# How does an antibody Fv fit a fibronectin type-III domain?

A phenylalanine on a strand, just past two consecutive loop prolines, marks this site on the fibronectin type-III domain of human receptor-type tyrosine-protein phosphatase beta. All structures here are modelled, and the effects on binding are computed estimates that no experiment has tested.

Target sequence: PEPVKDLTLRNRSTEDLHVTWSGANGDVDQYEIQLLFNDMKVFPPFHLVNTATEYRFTSLTPGRQYKILVLTISGDVQQSAFIEGFTV

Starting Fv: VH: QVQLQQWGAGLLKPSETLSLTCAVYGGSVRTYLWSWIRQPPGKGLEWIGEIYNRRKINYNPSLKSRVTMSVDTSKNQFSLKVSSVTAADTAVYFCARLDYYQPGLDVWGKGTTVTVSS VL: QSVLTQPPSASGTPGQRVSISCSGSSSNIEFPPVWWYQQLPGTAPKLLIFENKERPSGVPDRFSGSKSGTSASLAISGLRSEDEADYYCAAWEVRSESIVFGTGTKVTVL

This is the structural model for those sequences.
Amino acid sequence: PEPVKDLTLRNRSTEDLHVTWSGANGDVDQYEIQLLFNDMKVFPPFHLVNTATEYRFTSLTPGRQYKILVLTISGDVQQSAFIEGFTV
Amino acid sequence: QVQLQQWGAGLLKPSETLSLTCAVYGGSVRTYLWSWIRQPPGKGLEWIGEIYNRRKINYNPSLKSRVTMSVDTSKNQFSLKVSSVTAADTAVYFCARLDYYQPGLDVWGKGTTVTVSS
Amino acid sequence: QSVLTQPPSASGTPGQRVSISCSGSSSNIEFPPVWWYQQLPGTAPKLLIFENKERPSGVPDRFSGSKSGTSASLAISGLRSEDEADYYCAAWEVRSESIVFGTGTKVTVL
Repeated sequence: PEPVKDLTLRNRSTEDLHVTWSGANGDVDQYEIQLLFNDMKVFPPFHLVNTATEYRFTSLTPGRQYKILVLTISGDVQQSAFIEGFTV
Repeated sequence: QVQLQQWGAGLLKPSETLSLTCAVYGGSVRTYLWSWIRQPPGKGLEWIGEIYNRRKINYNPSLKSRVTMSVDTSKNQFSLKVSSVTAADTAVYFCARLDYYQPGLDVWGKGTTVTVSS
Repeated sequence: QSVLTQPPSASGTPGQRVSISCSGSSSNIEFPPVWWYQQLPGTAPKLLIFENKERPSGVPDRFSGSKSGTSASLAISGLRSEDEADYYCAAWEVRSESIVFGTGTKVTVL
């Protein structure tokens, strides 16, 4: 599979991060989204339908830098894109 | 409106394999994460694991080696197997949906009581 | 061992406020989200709070969640007899990549 396109941080606040993307090319079974802080997955990885183009994390800690990973999953293989975001 | 109906054998001997099934109504088994949770008599809840569209996602590490979860898309069902059971596996077992819009276990089955004889 | 500790019981009279604590660590309460579940006698649990403080549709606003550091709290204001139930916190445990539940609190309405 290919990574999602145009992964973009659309909005941020003291507790929220909102990301959007364009769907990956080719066959996509699902997306997995991960939120990392200090390389730890601090949000349970959540699986999204293959038509998903956005996700909003809420109730985050203010003043923190997170990494947001979006994995494209097709069968047993995957590819990732990431973006950094921080809460105010 | 998603509803879950669950069933399976309720009485097992030690070393047998526990097998439970959860049927999904009002939605597709392919759409959400599906979980199993158990509750021993008089005790609290213990998360077993989750699955999405036939892909294993996460399992409770204390149970991981004995647990298999699966999805049957033709029957719109998902299932749990726990191998090599002991009396410690006696519990009420619940299936549940993990919704991505309000992340949490928001729809639950009614529970299946499983007793492992000593 | 990842265990979220709750008091085994709490009680109040109708109309009172009852609070239930949930104690954990940096790896499960401080940084990851916290959930709360209500379990009425003889029934499956019901999602009461997600993401520390958010209420699903249909959950009255007299239920509120909060967290500070490695501890979370559920408060029930305006206690009613139908609130008599077991309450469980849950959190994501980053070290084991799993959901862990609290020990449970039985709320009694006197």

Antibody residues carry H: for the heavy chain or L: for the light chain, while target residues have no prefix. Numbering is sequential along each chain. Each candidate is built on and compared with the baseline, the best design so far.

## 1. Heavy 100 and light 94

What happens when H:p.Tyr100His is paired with L:p.Val94Met?

Predicted affinity rises, and both mutations enter the baseline. In CDR-H3, H:Tyr100 lies against Phe46 and Leu48. Histidine keeps Phe46, trades Leu48 for His47, and hydrogen-bonds to the His47 backbone, while its own backbone bonds to Tyr55. In CDR-L3, the longer L:Met94 adds Lys41 to valine's contacts with Met40 and Val42. Polar pairing with the strand and wider coverage of the loop may outweigh some lost heavy-chain packing, but neither mutation can be credited alone.

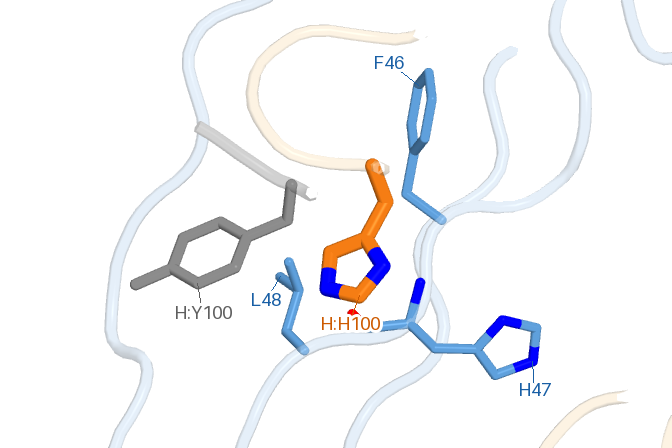
H:p.Tyr100His is shown with the old side chain gray, the new one orange, and target Phe46, His47 and Leu48 blue. Throughout, dashed lines are the polar contacts of just the one model drawn; a bond that most other predictions lack is treated as absent in the text.

## 2. Heavy 98

How does H:p.Leu98Trp fare?

The modelled interface deteriorates slightly, so leucine stays. This CDR-H3 residue only grazes Pro44, whereas tryptophan rests against it. Elsewhere, L:Asn52 engages Ser59 and L:Met94 loses Lys41. The bulky ring may bring small adjustments that cancel its extra packing.

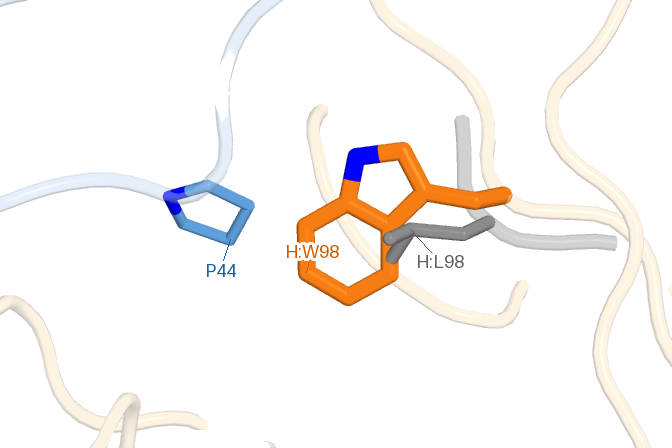
H:p.Leu98Trp is shown beside target Pro44.

## 3. Light 51

What follows from L:p.Glu51Gly?

The modelled interface improves, and glycine is carried forward. This CDR-L2 position gives up its hydrogen bond to Thr58 but keeps the one from its backbone to Ser59. H:Arg55 also settles against Ile73, while L:Met94 loses Lys41. Possibly, holding a charged glutamate at the interface costs more than its hydrogen bond repays.

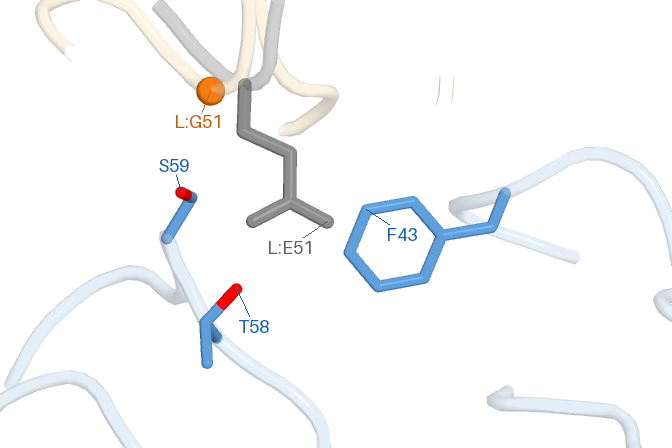
L:p.Glu51Gly appears with target Phe43, Thr58 and Ser59.

## 4. Heavy 100, light 31 and light 92

What do H:p.His100Leu, L:p.Phe31Leu and L:p.Trp92Leu do together?

Predicted affinity falls, and the baseline stands. H:Leu100 still meets Phe46 and His47 but lacks histidine's hydrogen bonds. In CDR-L3, L:Trp92 spans Val42 through Pro45 and bonds to the Lys41 backbone; leucine reaches only Val42 and Phe43. In CDR-L1, L:Leu31 keeps Phe37 and adds Thr61 and Arg64. The lost hydrogen bonds and broad indole surface are plausible causes, though their shares cannot be separated.

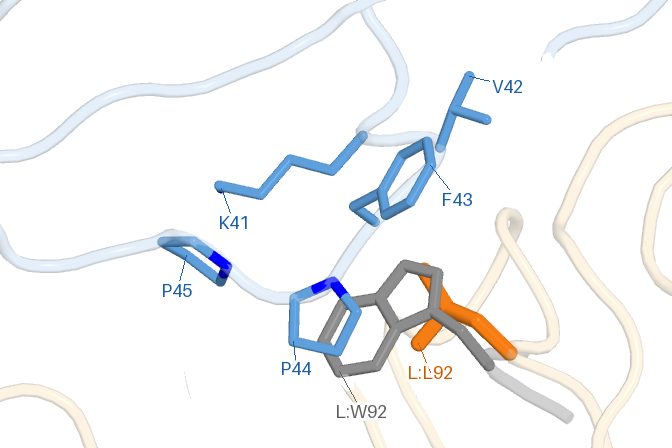
L:p.Trp92Leu is shown along target Lys41 through Pro45.

## 5. Heavy 100, light 32 and light 92

Where do H:p.His100Gln, L:p.Pro32Met and L:p.Trp92Val lead?

Predicted affinity falls sharply, and none is kept. The Fv cannot be placed reliably, so its new contacts are unknown. Valine presumably cannot cover the loop as L:Trp92 does. Replacing L:Pro32, which only brushes Val42, could loosen CDR-L1, and glutamine may not reproduce the strand contacts of H:His100.

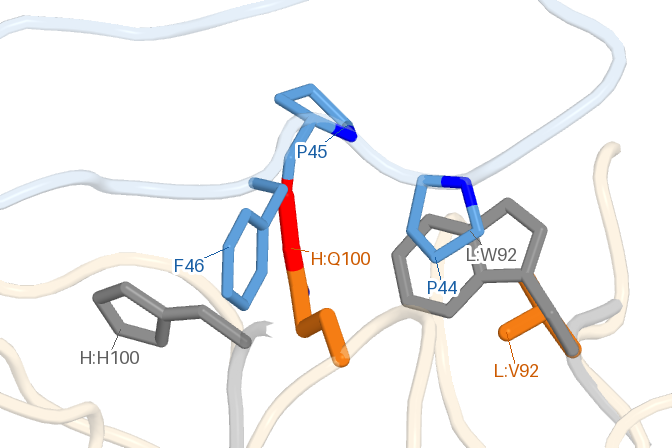
H:p.His100Gln and L:p.Trp92Val appear near target Pro44, Pro45 and Phe46, with the old binder laid onto the new pose.

## 6. Heavy 100, light 31 and light 94

How does the combination of H:p.His100Glu, L:p.Phe31Val and L:p.Met94Leu compare?

Predicted affinity is about level, leaving the baseline in place. H:Glu100 reproduces histidine's packing and its hydrogen bonds with His47 and Tyr55, suggesting that a ring is not essential there. L:Val31 keeps Phe37 and adds Val42 and a backbone bond to Thr61. L:Leu94 covers Met40 and Val42 as methionine does. Lost packing by H:Arg55 and L:Trp35 may offset the additions.

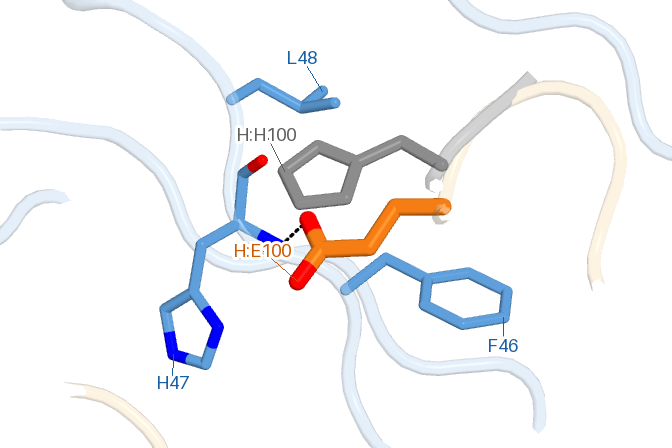
H:p.His100Glu is drawn with target Phe46, His47 and Leu48.

## 7. Heavy 52

What is the effect of H:p.Tyr52Gln?

The modelled interface is about as good as before, and tyrosine remains. Its ring in CDR-H2 leans on Gln30 and His47, whereas glutamine hydrogen-bonds to His47 and the Pro45 backbone. The pose shifts, with H:Arg54 taking over Ile73 from H:Arg55 and reaching Gln30 and His47. This looks like an even exchange.

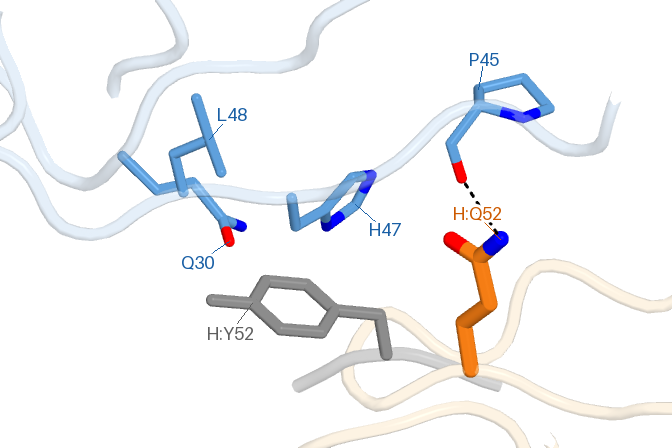
H:p.Tyr52Gln appears among target Gln30, Pro45, His47 and Leu48.

## 8. Heavy 56 and 103

What comes of joining H:p.Lys56Tyr with H:p.Pro103Val?

Predicted affinity hardly moves, so the baseline is unchanged. In CDR-H2, the salt bridge from H:Lys56 to Glu32 gives way to tyrosine packing against Pro45 and His47. In CDR-H3, H:Pro103 touches Phe46, but valine finds no lasting partner. Neighbouring H:Gln102 picks up Phe43, Phe46 and Thr58, while H:His100 loses its bond to Tyr55. Gains and losses seem to balance.

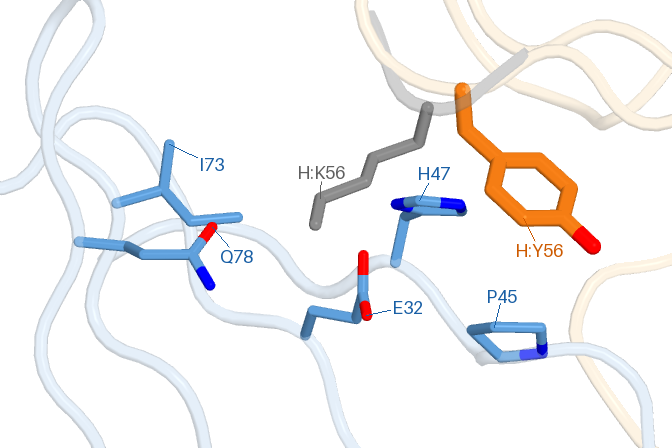
H:p.Lys56Tyr is shown with target Glu32, Pro45, His47, Ile73 and Gln78.

## 9. Heavy 58, heavy 103 and light 32

How does the Fv respond to H:p.Asn58Tyr, H:p.Pro103Met and L:p.Pro32Leu?

The modelled interface deteriorates greatly, and all three are dropped. In the baseline, H:Asn58 of CDR-H2 skims Pro45, L:Pro32 skims Val42, and H:Pro103 sits against Phe46. The candidate has no trustworthy pose, so contacts cannot explain the result. Both candidates that replace L:Pro32 fare very poorly, hinting that its rigid ring shapes CDR-L1, although neither isolates it.

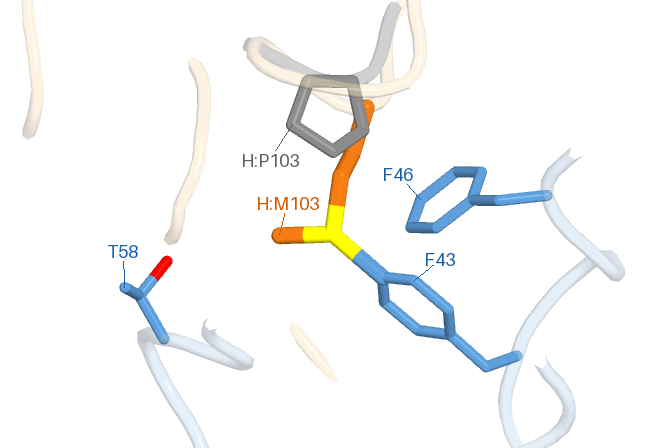
H:p.Pro103Met appears with target Phe43, Phe46 and Thr58.

## 10. Heavy 56, 98 and 103

What results from H:p.Lys56Ile, H:p.Leu98Ile and H:p.Pro103Met?

Predicted affinity falls, and the baseline holds. H:Ile56 loses the Glu32 salt bridge with nothing in its place, and H:Ile98 leaves Pro44 for a faint touch on Phe46. H:Met103 extends proline's Phe46 contact to Phe43 and Pro44, but H:His100 loses its bond to the His47 backbone and H:Tyr101 leaves Tyr55. The extra packing apparently fails to cover these losses.

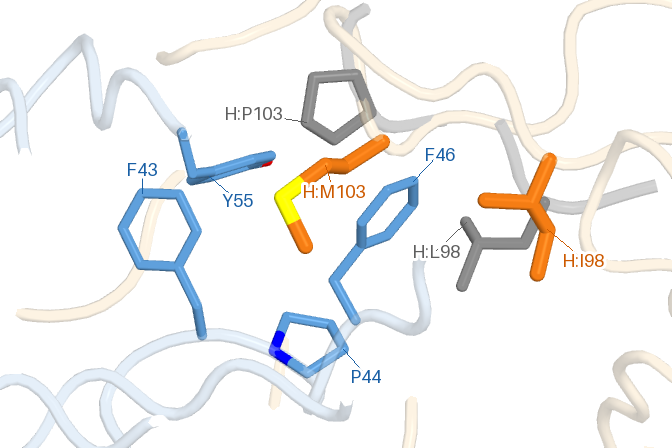
H:p.Pro103Met and H:p.Leu98Ile are drawn with target Phe43, Pro44, Phe46 and Tyr55.

## 11. Light 31

How does L:p.Phe31Ile fare?

Predicted affinity rises, and isoleucine joins the baseline. Phenylalanine meets only Phe37, whereas isoleucine also reaches Val42 and Arg64. Next door, L:Glu30 gains a salt bridge to Arg64 and a backbone hydrogen bond to Thr61. A smaller aliphatic side chain probably lets CDR-L1 settle against these loops. Leucine and valine also broaden contact here, though their companion mutations may mask any benefit.

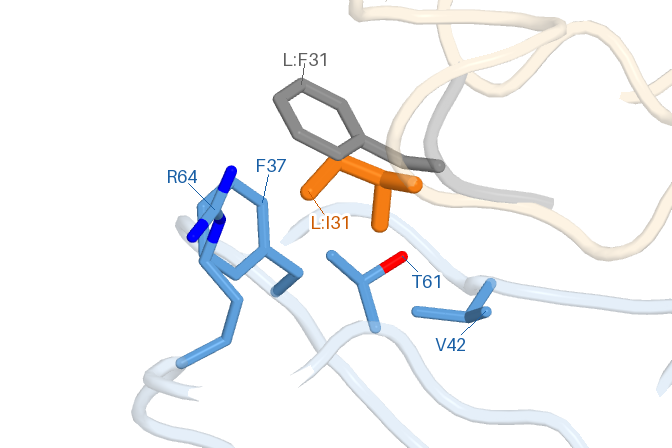
L:p.Phe31Ile appears among target Phe37, Val42, Thr61 and Arg64.

## 12. Heavy 52

What does H:p.Tyr52Arg change?

Predicted affinity stays much the same, and the mutation is set aside. Arginine keeps His47 and exchanges tyrosine's contacts with Gln30 for Pro45 packing and a salt bridge to Glu32. H:Lys56 loses its own bridge to Glu32, so the charge pair seems merely to change hands.

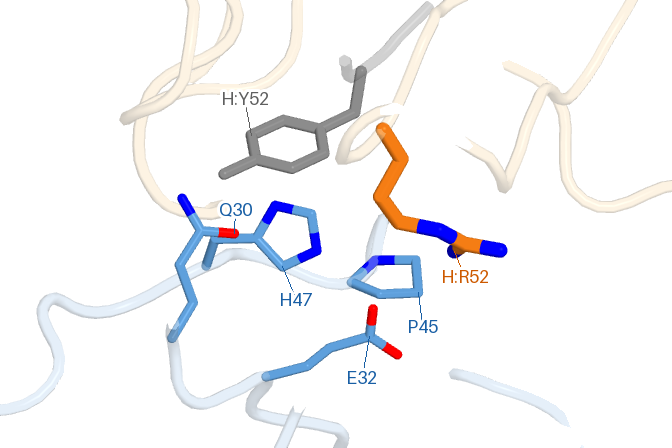
H:p.Tyr52Arg is shown with target Gln30, Glu32, Pro45 and His47.

## 13. Light 54

What happens with the charge reversal L:p.Glu54Lys?

There is no clear change in predicted affinity, and the baseline stays. Glutamate in CDR-L2 scarcely reaches Ser59, while lysine hydrogen-bonds to Thr58. H:Arg30 and H:Ile57 gain contacts, but the bridge from H:Lys56 to Glu32 disappears, perhaps cancelling the gains.

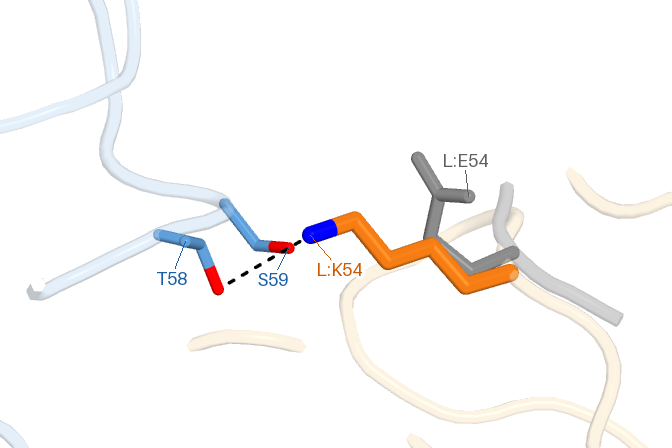
L:p.Glu54Lys is drawn beside target Thr58 and Ser59.

## 14. Heavy 56, light 54 and light 95

What do H:p.Lys56Tyr, L:p.Glu54Lys and L:p.Arg95Ser do together?

The modelled interface improves, and all three enter the baseline. H:Tyr56 trades the Glu32 salt bridge for packing against Pro45, L:Lys54 again bonds to Thr58, and L:Met94 gains Phe37. In CDR-L3, L:Ser95 only brushes Met40, as arginine does. The first two mutations also occur in neutral candidates, so the gain may come from removing the arginine or from the combination; the contacts do not settle it.

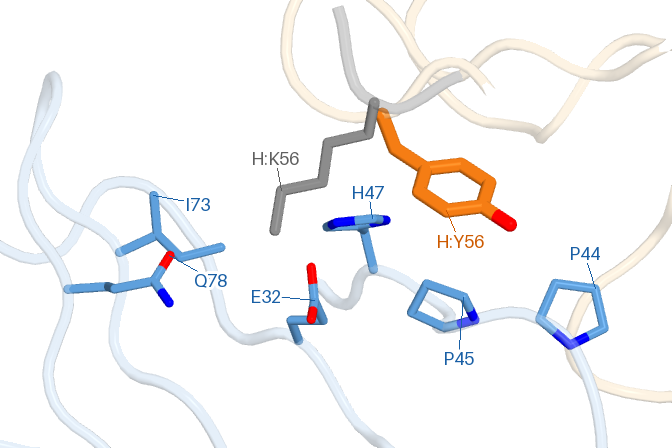
H:p.Lys56Tyr appears with target Glu32, Pro44, Pro45, His47, Ile73 and Gln78.

## Which design ranks highest?

Candidate 14 does, with a confidently modelled interface and predicted affinity far above the start. It carries H:p.Lys56Tyr, H:p.Tyr100His, L:p.Phe31Ile, L:p.Glu51Gly, L:p.Glu54Lys, L:p.Val94Met and L:p.Arg95Ser.

Final Fv: VH: QVQLQQWGAGLLKPSETLSLTCAVYGGSVRTYLWSWIRQPPGKGLEWIGEIYNRRYINYNPSLKSRVTMSVDTSKNQFSLKVSSVTAADTAVYFCARLDHYQPGLDVWGKGTTVTVSS VL: QSVLTQPPSASGTPGQRVSISCSGSSSNIEIPPVWWYQQLPGTAPKLLIFGNKKRPSGVPDRFSGSKSGTSASLAISGLRSEDEADYYCAAWEMSSESIVFGTGTKVTVL

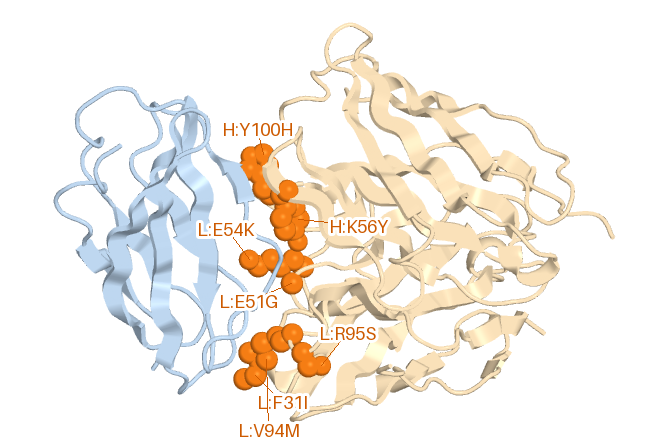
The final complex shows the target in pale blue and the binder in pale orange, with side chains that differ from the start as orange spheres.

## What does this target want from a binder?

The predictions favor hydrophobic cover from Phe37 to Pro44: a broad aromatic at L:Trp92, a compact branched side chain at L:Ile31, and methionine or perhaps leucine at L:94. Beside Phe46, they favor a polar residue at H:100, histidine or possibly glutamate, with H:Leu33 and H:Pro103 supplying further packing. Glycine is preferred over glutamate at L:51. Around this core, L:Glu30, L:Lys53 and L:Glu97 pair with the opposite charges of Arg64, Glu15 and Lys41, while H:52 accepts tyrosine, glutamine or arginine.

The predictions lean slightly against tryptophan at H:98. They also discourage shrinking L:Trp92, replacing L:Pro32 or putting leucine at H:100, though those cautions rest on combined mutations. An added hydrogen bond or salt bridge is not expected to help much when it displaces another.